The target is an acyl carrier protein from Cytophagales: MNVISTYKRIITVFQQYGIKTTGIKKFATFYNDLKMDPVFVMGLIFELELVAKRELVDDQIAMVDSPAQLVTLLINARSENNMLL

The starting binder is a nanobody, numbered sequentially rather than by an antibody scheme: EVQLLESGGGEVQPGGSLRLSCAASGFTLSNFPMSWYRQAPGKQREWVSTIFIGGFTAYAESVKGRFTISRDNAKNTLYLQMSSLRAEDTAVYYCAKPRPDIPYYSGDDSFYWGQGTLVTVKP

Co-folded model of the target and the binder:
């Protein structure tokens, strides 16, 4: 699965959760701006890990703040895992 | 139009079992995280369980090991299998679908709700 296909799947999951990823709205924070229940934020993270085929560690999960930052964590972690390719 | 129709509630003895159903129409159930909530008389509505799009499930601590959420995508139906029921489980149980155009998942106006089904656990 290539990076472009992975990115598109990530965006689809955000849309299914009603989370906007365009313009300034991609910086809206899950807990403070969107006021999402922690259960739903953890569910969202889990769904994104599945589609990106990537597991975030506890320190990265604790850093989760906004859609844009979460995409960066998932894509950068994927790039690091594939750097030798 | 989104509709959620709960059924399967009733009276049951302590330690008994019930299976709740939520028939969904107007949307594909498996495309959204789907939840059960409950409200005991005089109490606030509380979260019970969620099944996420990819099939991951989560439970309130008070029901872990006793309740199982599931779905049948062919029937567009959400289920809650309840076992080892206790008096504290007496409540109206609600099926909940998140609204896709509302950014909040923690408030009552973040969800479409069914009419509820009453579960009574008798002494």

Every structure and binding outcome here is predicted, and none has been measured.

True or false: Tyr105Gly, in the binder's CDR3, changes predicted binding very little?

Result: False; predicted binding improves. Tyr105 lies against target Tyr17, Met36 and Phe40 and hydrogen-bonds to the Tyr17 backbone. Gly105 instead pairs its backbone with that of target Asp37, while binder Tyr104 takes up a backbone bond to Tyr17. Removing the ring may let the loop settle closer. This variant becomes the reference, the design that later swaps are made on and compared with.

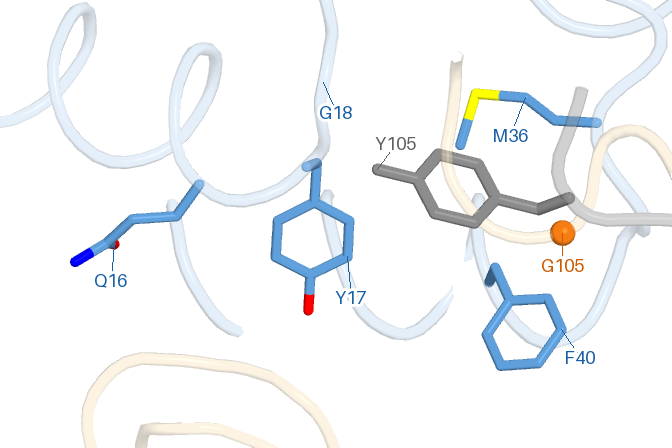
Tyr105Gly near target Tyr17, Met36 and Phe40, with the old side chain gray, the new residue orange and target residues blue. Only one of the repeated predictions is pictured each time, with dashes for its possible hydrogen bonds; the text goes by what most predictions agree on, which may be fewer bonds.

Our budget covers only variants expected to bind better. Does Ser106Asp, next along CDR3, qualify?

Result: It doesn't; predicted binding drops sharply. Ser106 grazes target Leu34, Lys35 and Met36, whereas the aspartate variant cannot be placed reliably. A charge may be unwelcome here, even with a lysine nearby.

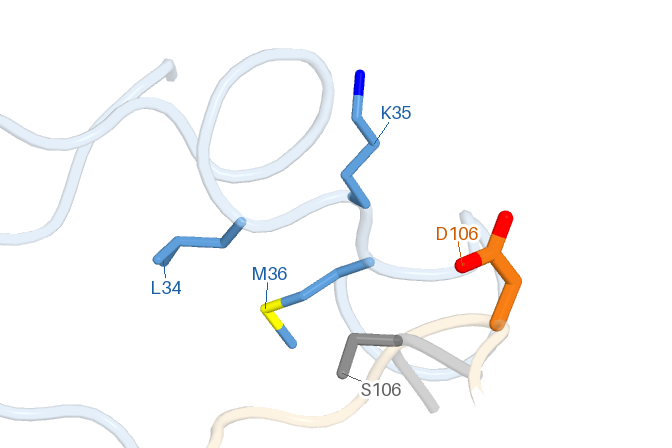
Ser106Asp beside target Leu34, Lys35 and Met36.

Should we consider Ile102Tyr, also in CDR3, a downgrade from the reference?

Result: No, it is predicted to be a lateral move. Both residues only brush target Tyr17 and Gly18, so the larger ring seems to find nothing more to grip. Ile102 stays.

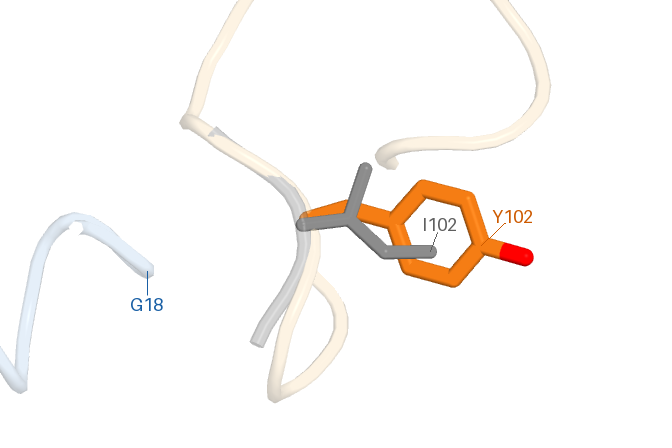
Ile102Tyr beside target Gly18.

In what direction, if any, would Gly105Met in CDR3 move binding?

Result: Steeply downward, in the prediction. Gly105 makes the backbone bond with target Asp37, and with methionine no dependable complex emerges. The loop accommodates the original tyrosine with different contacts, but its present arrangement probably leaves little room for a side chain.

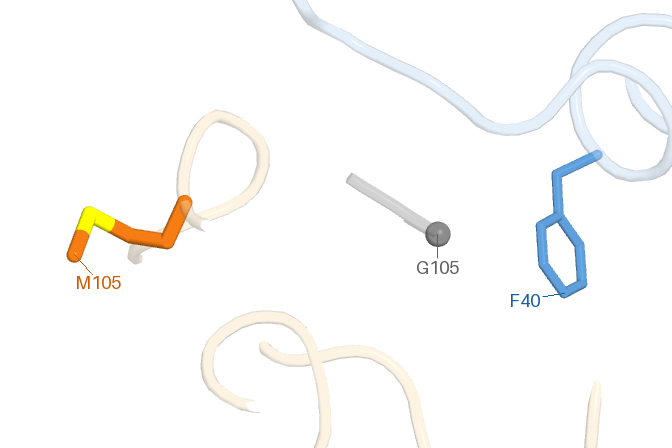
Gly105Met near target Phe40, with the variant overlaid on the reference pose.

Would Ser35Asn in CDR1, Ile53Leu in CDR2 and Tyr104Arg in CDR3 together be a step backward?

Result: Yes, predicted binding worsens greatly. In the reference, Ser35 skims target Phe40, Ile53 touches target Gln16 and bonds through its backbone to Glu47, and Tyr104 rests against target Tyr17 and Phe40. The variant has no trustworthy pose. Putting a charge in place of that aromatic packing may be costly, but we cannot single out a swap.

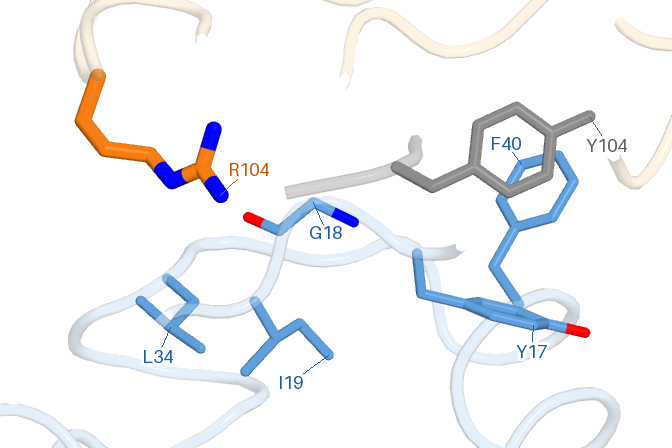
Tyr104Arg near target Tyr17, Leu34 and Phe40, with the variant overlaid on the reference pose.

How would you evaluate the effect of Arg99Asn, in CDR3, on affinity?

Result: There is no discernible effect on computed affinity. Neither residue keeps a steady hold on the target, and the loss of binder Asp101's contact with target Lys20 has no evident cost. Arg99 stays.

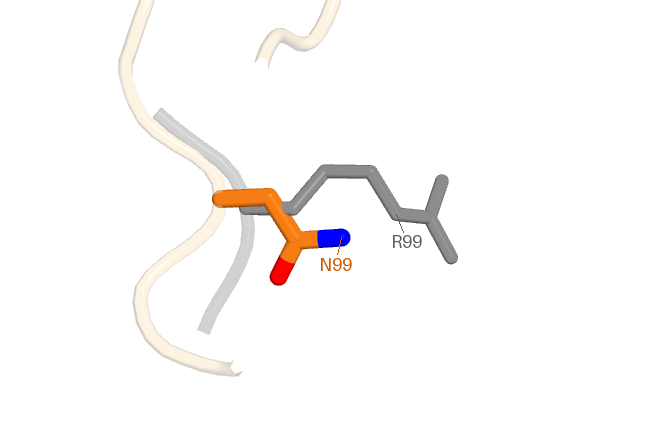
Arg99Asn, with no target residue close enough to draw.

True or false: combining Ser35Tyr in CDR1 with Thr50Trp and Ile53Asn in CDR2 makes little difference?

Result: False; modelled binding deteriorates badly. Ser35 and Thr50 both sit by target Phe40, and Ile53 by target Gln16 and Glu47, but the variant's placement is uncertain. Two bulky rings could crowd Phe40, and asparagine gives up a hydrophobic surface. Either or both might be responsible.

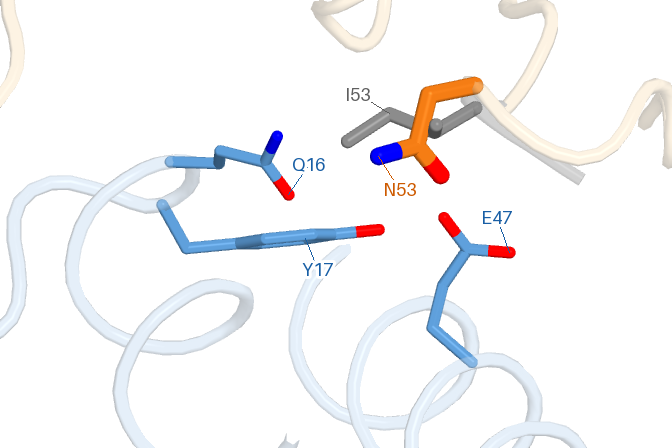
Ile53Asn near target Gln16, Tyr17 and Glu47, with the variant overlaid on the reference pose.

If we can pay only for improvements, does Gly54Ala in CDR2 qualify?

Result: It qualifies; predicted binding rises a great deal. Both residues make the same backbone hydrogen bond to target Glu47, so the contacts do not explain the gain. One possibility is that alanine, being less flexible than glycine, steadies the loop in its binding shape. This variant becomes the reference.

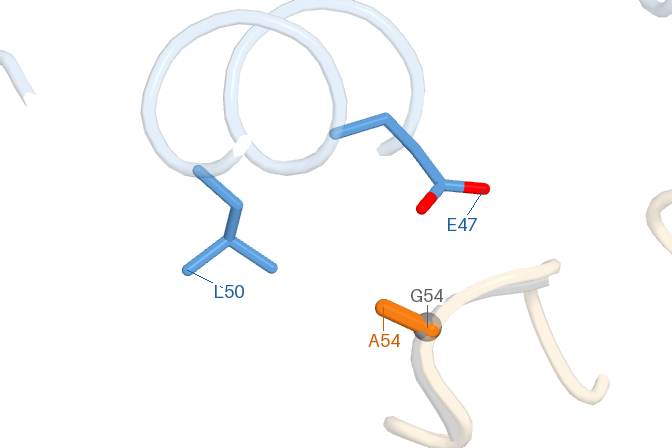
Gly54Ala beside target Glu47 and Leu50.

Is a variant with Pro33Phe in CDR1 plus Tyr104Pro and Ser106Trp in CDR3 a downgrade?

Result: No, it is a predicted upgrade. Phe33 keeps proline's contact with target Tyr17 and adds Phe40. Pro104 gives up tyrosine's hold on Tyr17, stays on Phe40, reaches target Met36 and takes over from binder Gly105 the backbone bond with target Asp37. Trp106 lies against target Asp37 and Pro38, where serine only grazed the preceding residues, and binder Pro103 gains target Gly18 and Ile19. Broader nonpolar packing plausibly helps, though the credit belongs to the set. All three swaps enter the reference.

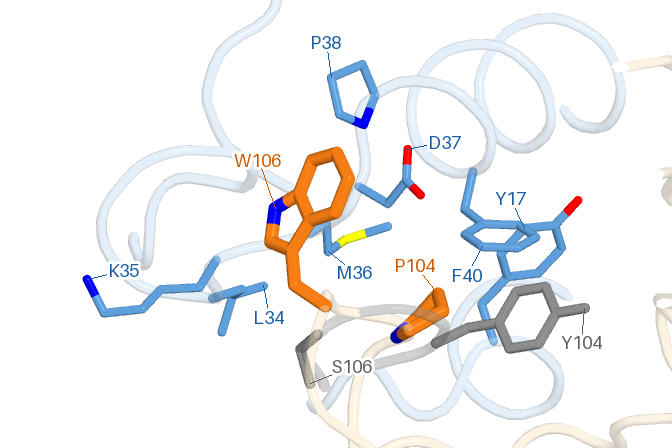
Tyr104Pro and Ser106Trp among target Tyr17, Met36, Asp37, Pro38 and Phe40.

Which way, if at all, would Pro103Leu in CDR3 move binding?

Result: Downward, as modelled. Pro103 nestles among target Gly18, Ile19, Leu34 and Met36, while leucine finds no lasting contact. Binder Pro104 also loses its packing and its bond to target Asp37, although binder Trp106 picks up new contacts. Proline's shape and rigidity seem to matter more than hydrophobicity alone.

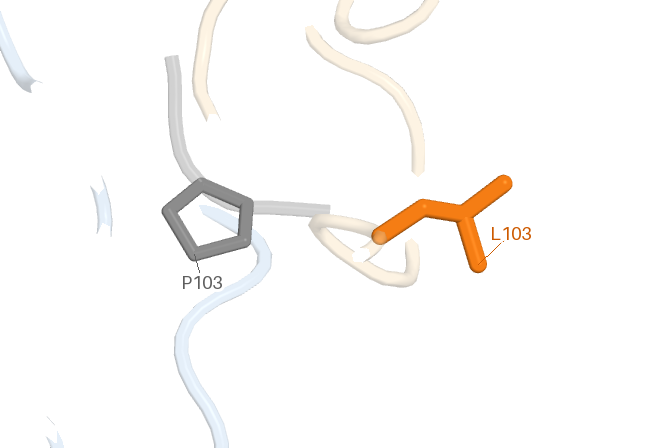
Pro103Leu, with the reference binder overlaid on the new pose and no target residue close enough to draw.

Would Ile53Arg, in CDR2, set this binder back?

Result: Yes, predicted binding is far weaker. Isoleucine fits against target Gln16, Tyr17 and Glu47. Arginine keeps only the Gln16 contact and the backbone bond to Glu47, and binder Asn31 and Ala54 lose their hydrogen bonds to the target. No salt bridge with Glu47 appears, which suggests that this site rewards compact nonpolar packing over an opposite charge.

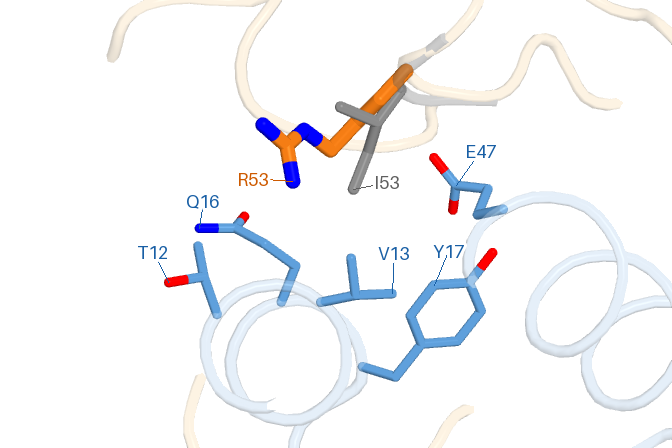
Ile53Arg among target Gln16, Tyr17 and Glu47.

What effect would you assign to Ala54Tyr, in CDR2, on affinity?

Result: Predicted affinity is about the same. Tyrosine preserves the backbone bond to target Glu47 and adds packing against Glu47, Leu50 and Val51, to no clear benefit. That fits the idea that what helps here is a backbone less flexible than glycine's. Ala54 stays.

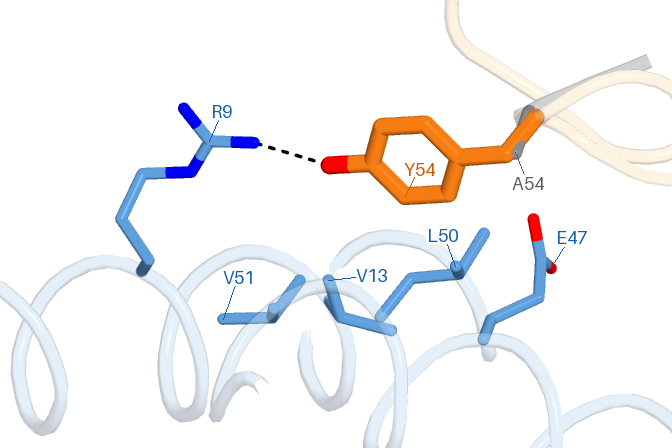
Ala54Tyr beside target Glu47, Leu50 and Val51.

True or false: Pro103Asp, in CDR3, leaves binding much as it is?

Result: False; predicted binding deteriorates. Aspartate leaves proline's niche among target Gly18, Ile19, Leu34 and Met36 and forms a salt bridge with target Lys25. As with leucine, binder Pro104 loses target Met36 and Asp37. The new charge pair apparently cannot make up for the disturbed loop.

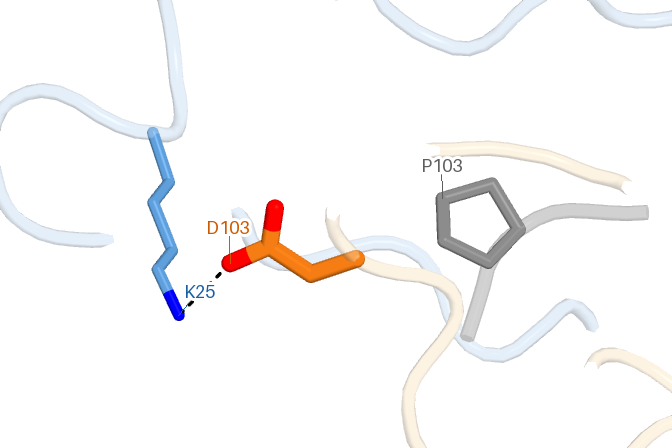
Pro103Asp beside target Lys25, with the reference binder overlaid on the new pose.

Does Trp106Arg, in CDR3, earn a place in a budget reserved for improvements?

Result: It doesn't; expected binding falls a long way. Tryptophan covers target Asp37 and Pro38, and the arginine variant finds no convincing pose despite that nearby acid. Taken with the earlier aspartate variant, this suggests that the position tolerates neither charge well.

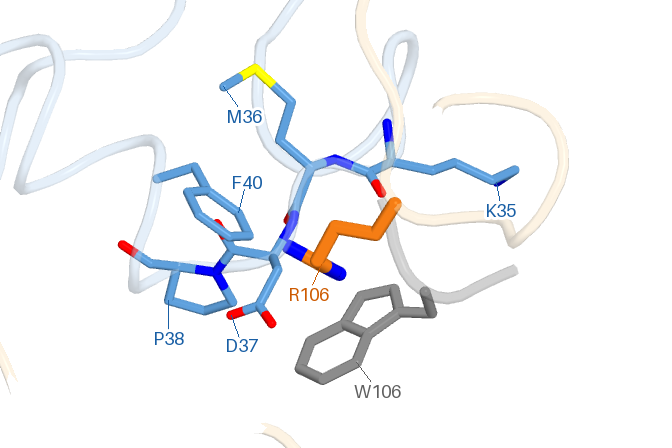
Trp106Arg near target Asp37 and Pro38, with the variant overlaid on the reference pose.

Should Phe56Arg in CDR2, together with Pro98Leu and Trp106Ser in CDR3, count as a downgrade?

Result: Yes, it is a predicted downgrade. Phe56 spans target Gly43, Phe46, Glu47 and Leu50, whereas arginine holds only Phe46. Ser106 gives up target Asp37 and Pro38 and merely brushes Lys35. Leu98 reaches target Tyr17, where proline only skimmed Gln16. The lost aromatic packing may outweigh that gain, though the swaps are not tested separately.

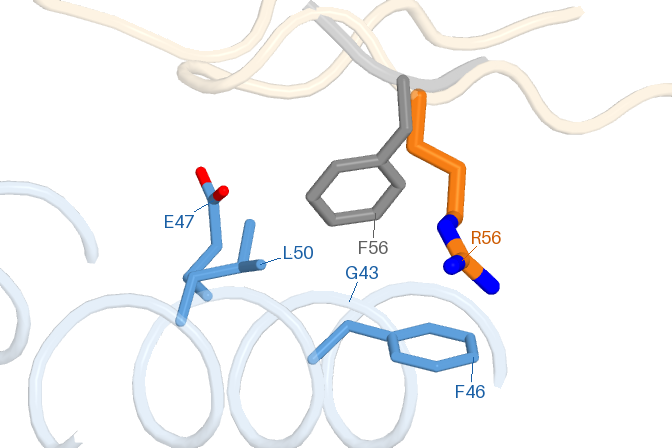
Phe56Arg against target Gly43, Phe46, Glu47 and Leu50.

In what direction, if any, would Asn31Ser in CDR1, Ile53Val in CDR2 and Trp106Ser in CDR3 take binding?

Result: Sharply downward, by prediction. Ser31 lacks asparagine's backbone bond to target Gln16. Val53 keeps its backbone bond to target Glu47 but loses isoleucine's packing, and Ser106 again lets go of target Asp37 and Pro38. Each side chain shrinks, so the losses may add up across the three loops.

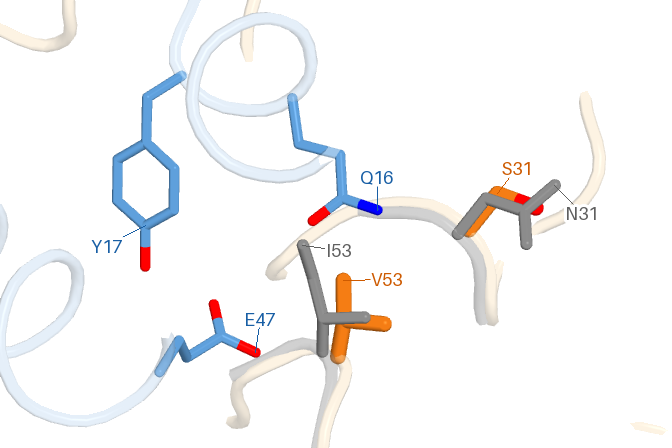
Ile53Val and Asn31Ser near target Gln16, Tyr17 and Glu47.

Would Phe33Met in CDR1, with Phe52Met and Phe56Tyr in CDR2, be a step backward?

Result: Yes, computed binding is much worse. Met33 still touches target Tyr17 and Phe40, and Met52 keeps target Gly43 while adding Phe46. Tyr56 retains Phe46 but loses target Gly43, Glu47 and Leu50. Flexible methionines may fit less snugly than rings, and the added hydroxyl may displace residue 56, but we cannot divide the blame.

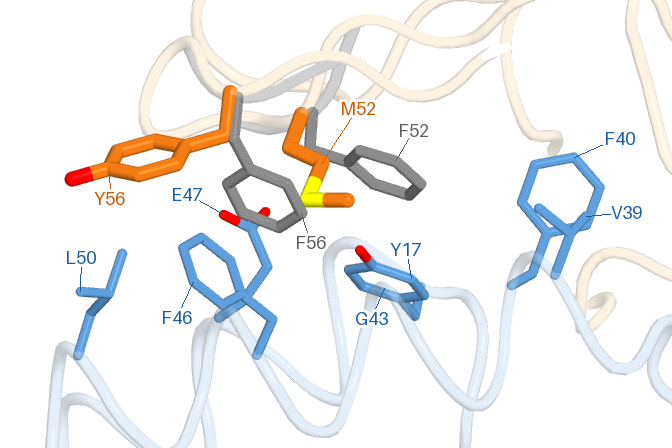
Phe56Tyr and Phe52Met near target Phe40, Gly43, Phe46, Glu47 and Leu50.

How would you judge the effect on affinity of Phe32Tyr in CDR1 with Asp101Asn and Trp106Ser in CDR3?

Result: Predicted affinity decreases greatly. Tyr32 only grazes target Gln16, on which phenylalanine rests, while Asn101 keeps aspartate's contact with target Lys20. Ser106 loses tryptophan's packing, and binder Pro104 loses its bond to target Asp37. Every variant containing Trp106Ser fares worse, which points to the tryptophan without isolating it.

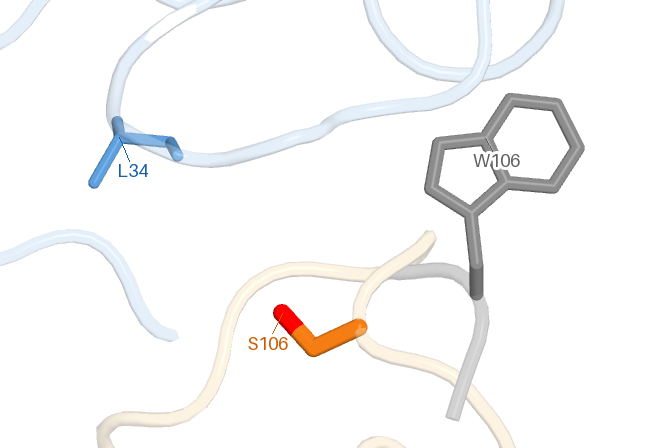
Trp106Ser near target Leu34, with the reference binder overlaid on the new pose.

The best design overall carries Pro33Phe, Gly54Ala, Tyr104Pro, Tyr105Gly and Ser106Trp. It is predicted to bind far better than the start, and its interface is modelled with confidence.

Its sequence is: EVQLLESGGGEVQPGGSLRLSCAASGFTLSNFFMSWYRQAPGKQREWVSTIFIAGFTAYAESVKGRFTISRDNAKNTLYLQMSSLRAEDTAVYYCAKPRPDIPPGWGDDSFYWGQGTLVTVKP

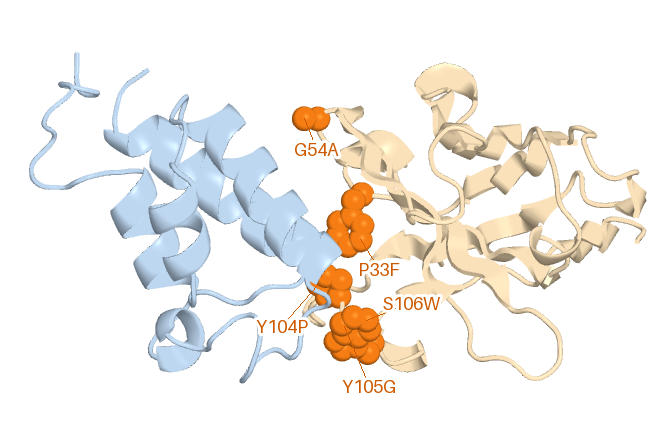
The whole final complex, with the target pale blue, the binder pale orange and the side chains that differ from the start as orange spheres.

So what does this target want from a binder? On its helices, the predictions favor nonpolar packing supported by backbone hydrogen bonds. Binder Phe33, Thr50 and Phe111 gather around target Phe40, with binder Trp47 on target Val39. Binder Phe52 and Phe56 cover the helix face from target Gly43 to Leu50, and binder Ile53 fits among target Gln16, Tyr17 and Glu47. At binder position 54, whose backbone bonds to Glu47, alanine does far better than glycine, and tyrosine adds nothing evident.

Against the target's loops, the predictions favor a closely fitted CDR3: proline at 103 to fill the niche by target Ile19 and Leu34, and glycine at 105. Binder Pro104, bonded to the backbone of target Asp37, and Trp106, lying over target Asp37 and Pro38, are favored as a set with Phe33.

The predictions argue against a charge at binder position 106, arginine at 53, a bulky side chain at 105 and replacing Pro103. Combinations that trade away the binder's interface phenylalanines also do poorly. An extra contact, even a salt bridge, is not by itself a reason to expect tighter binding.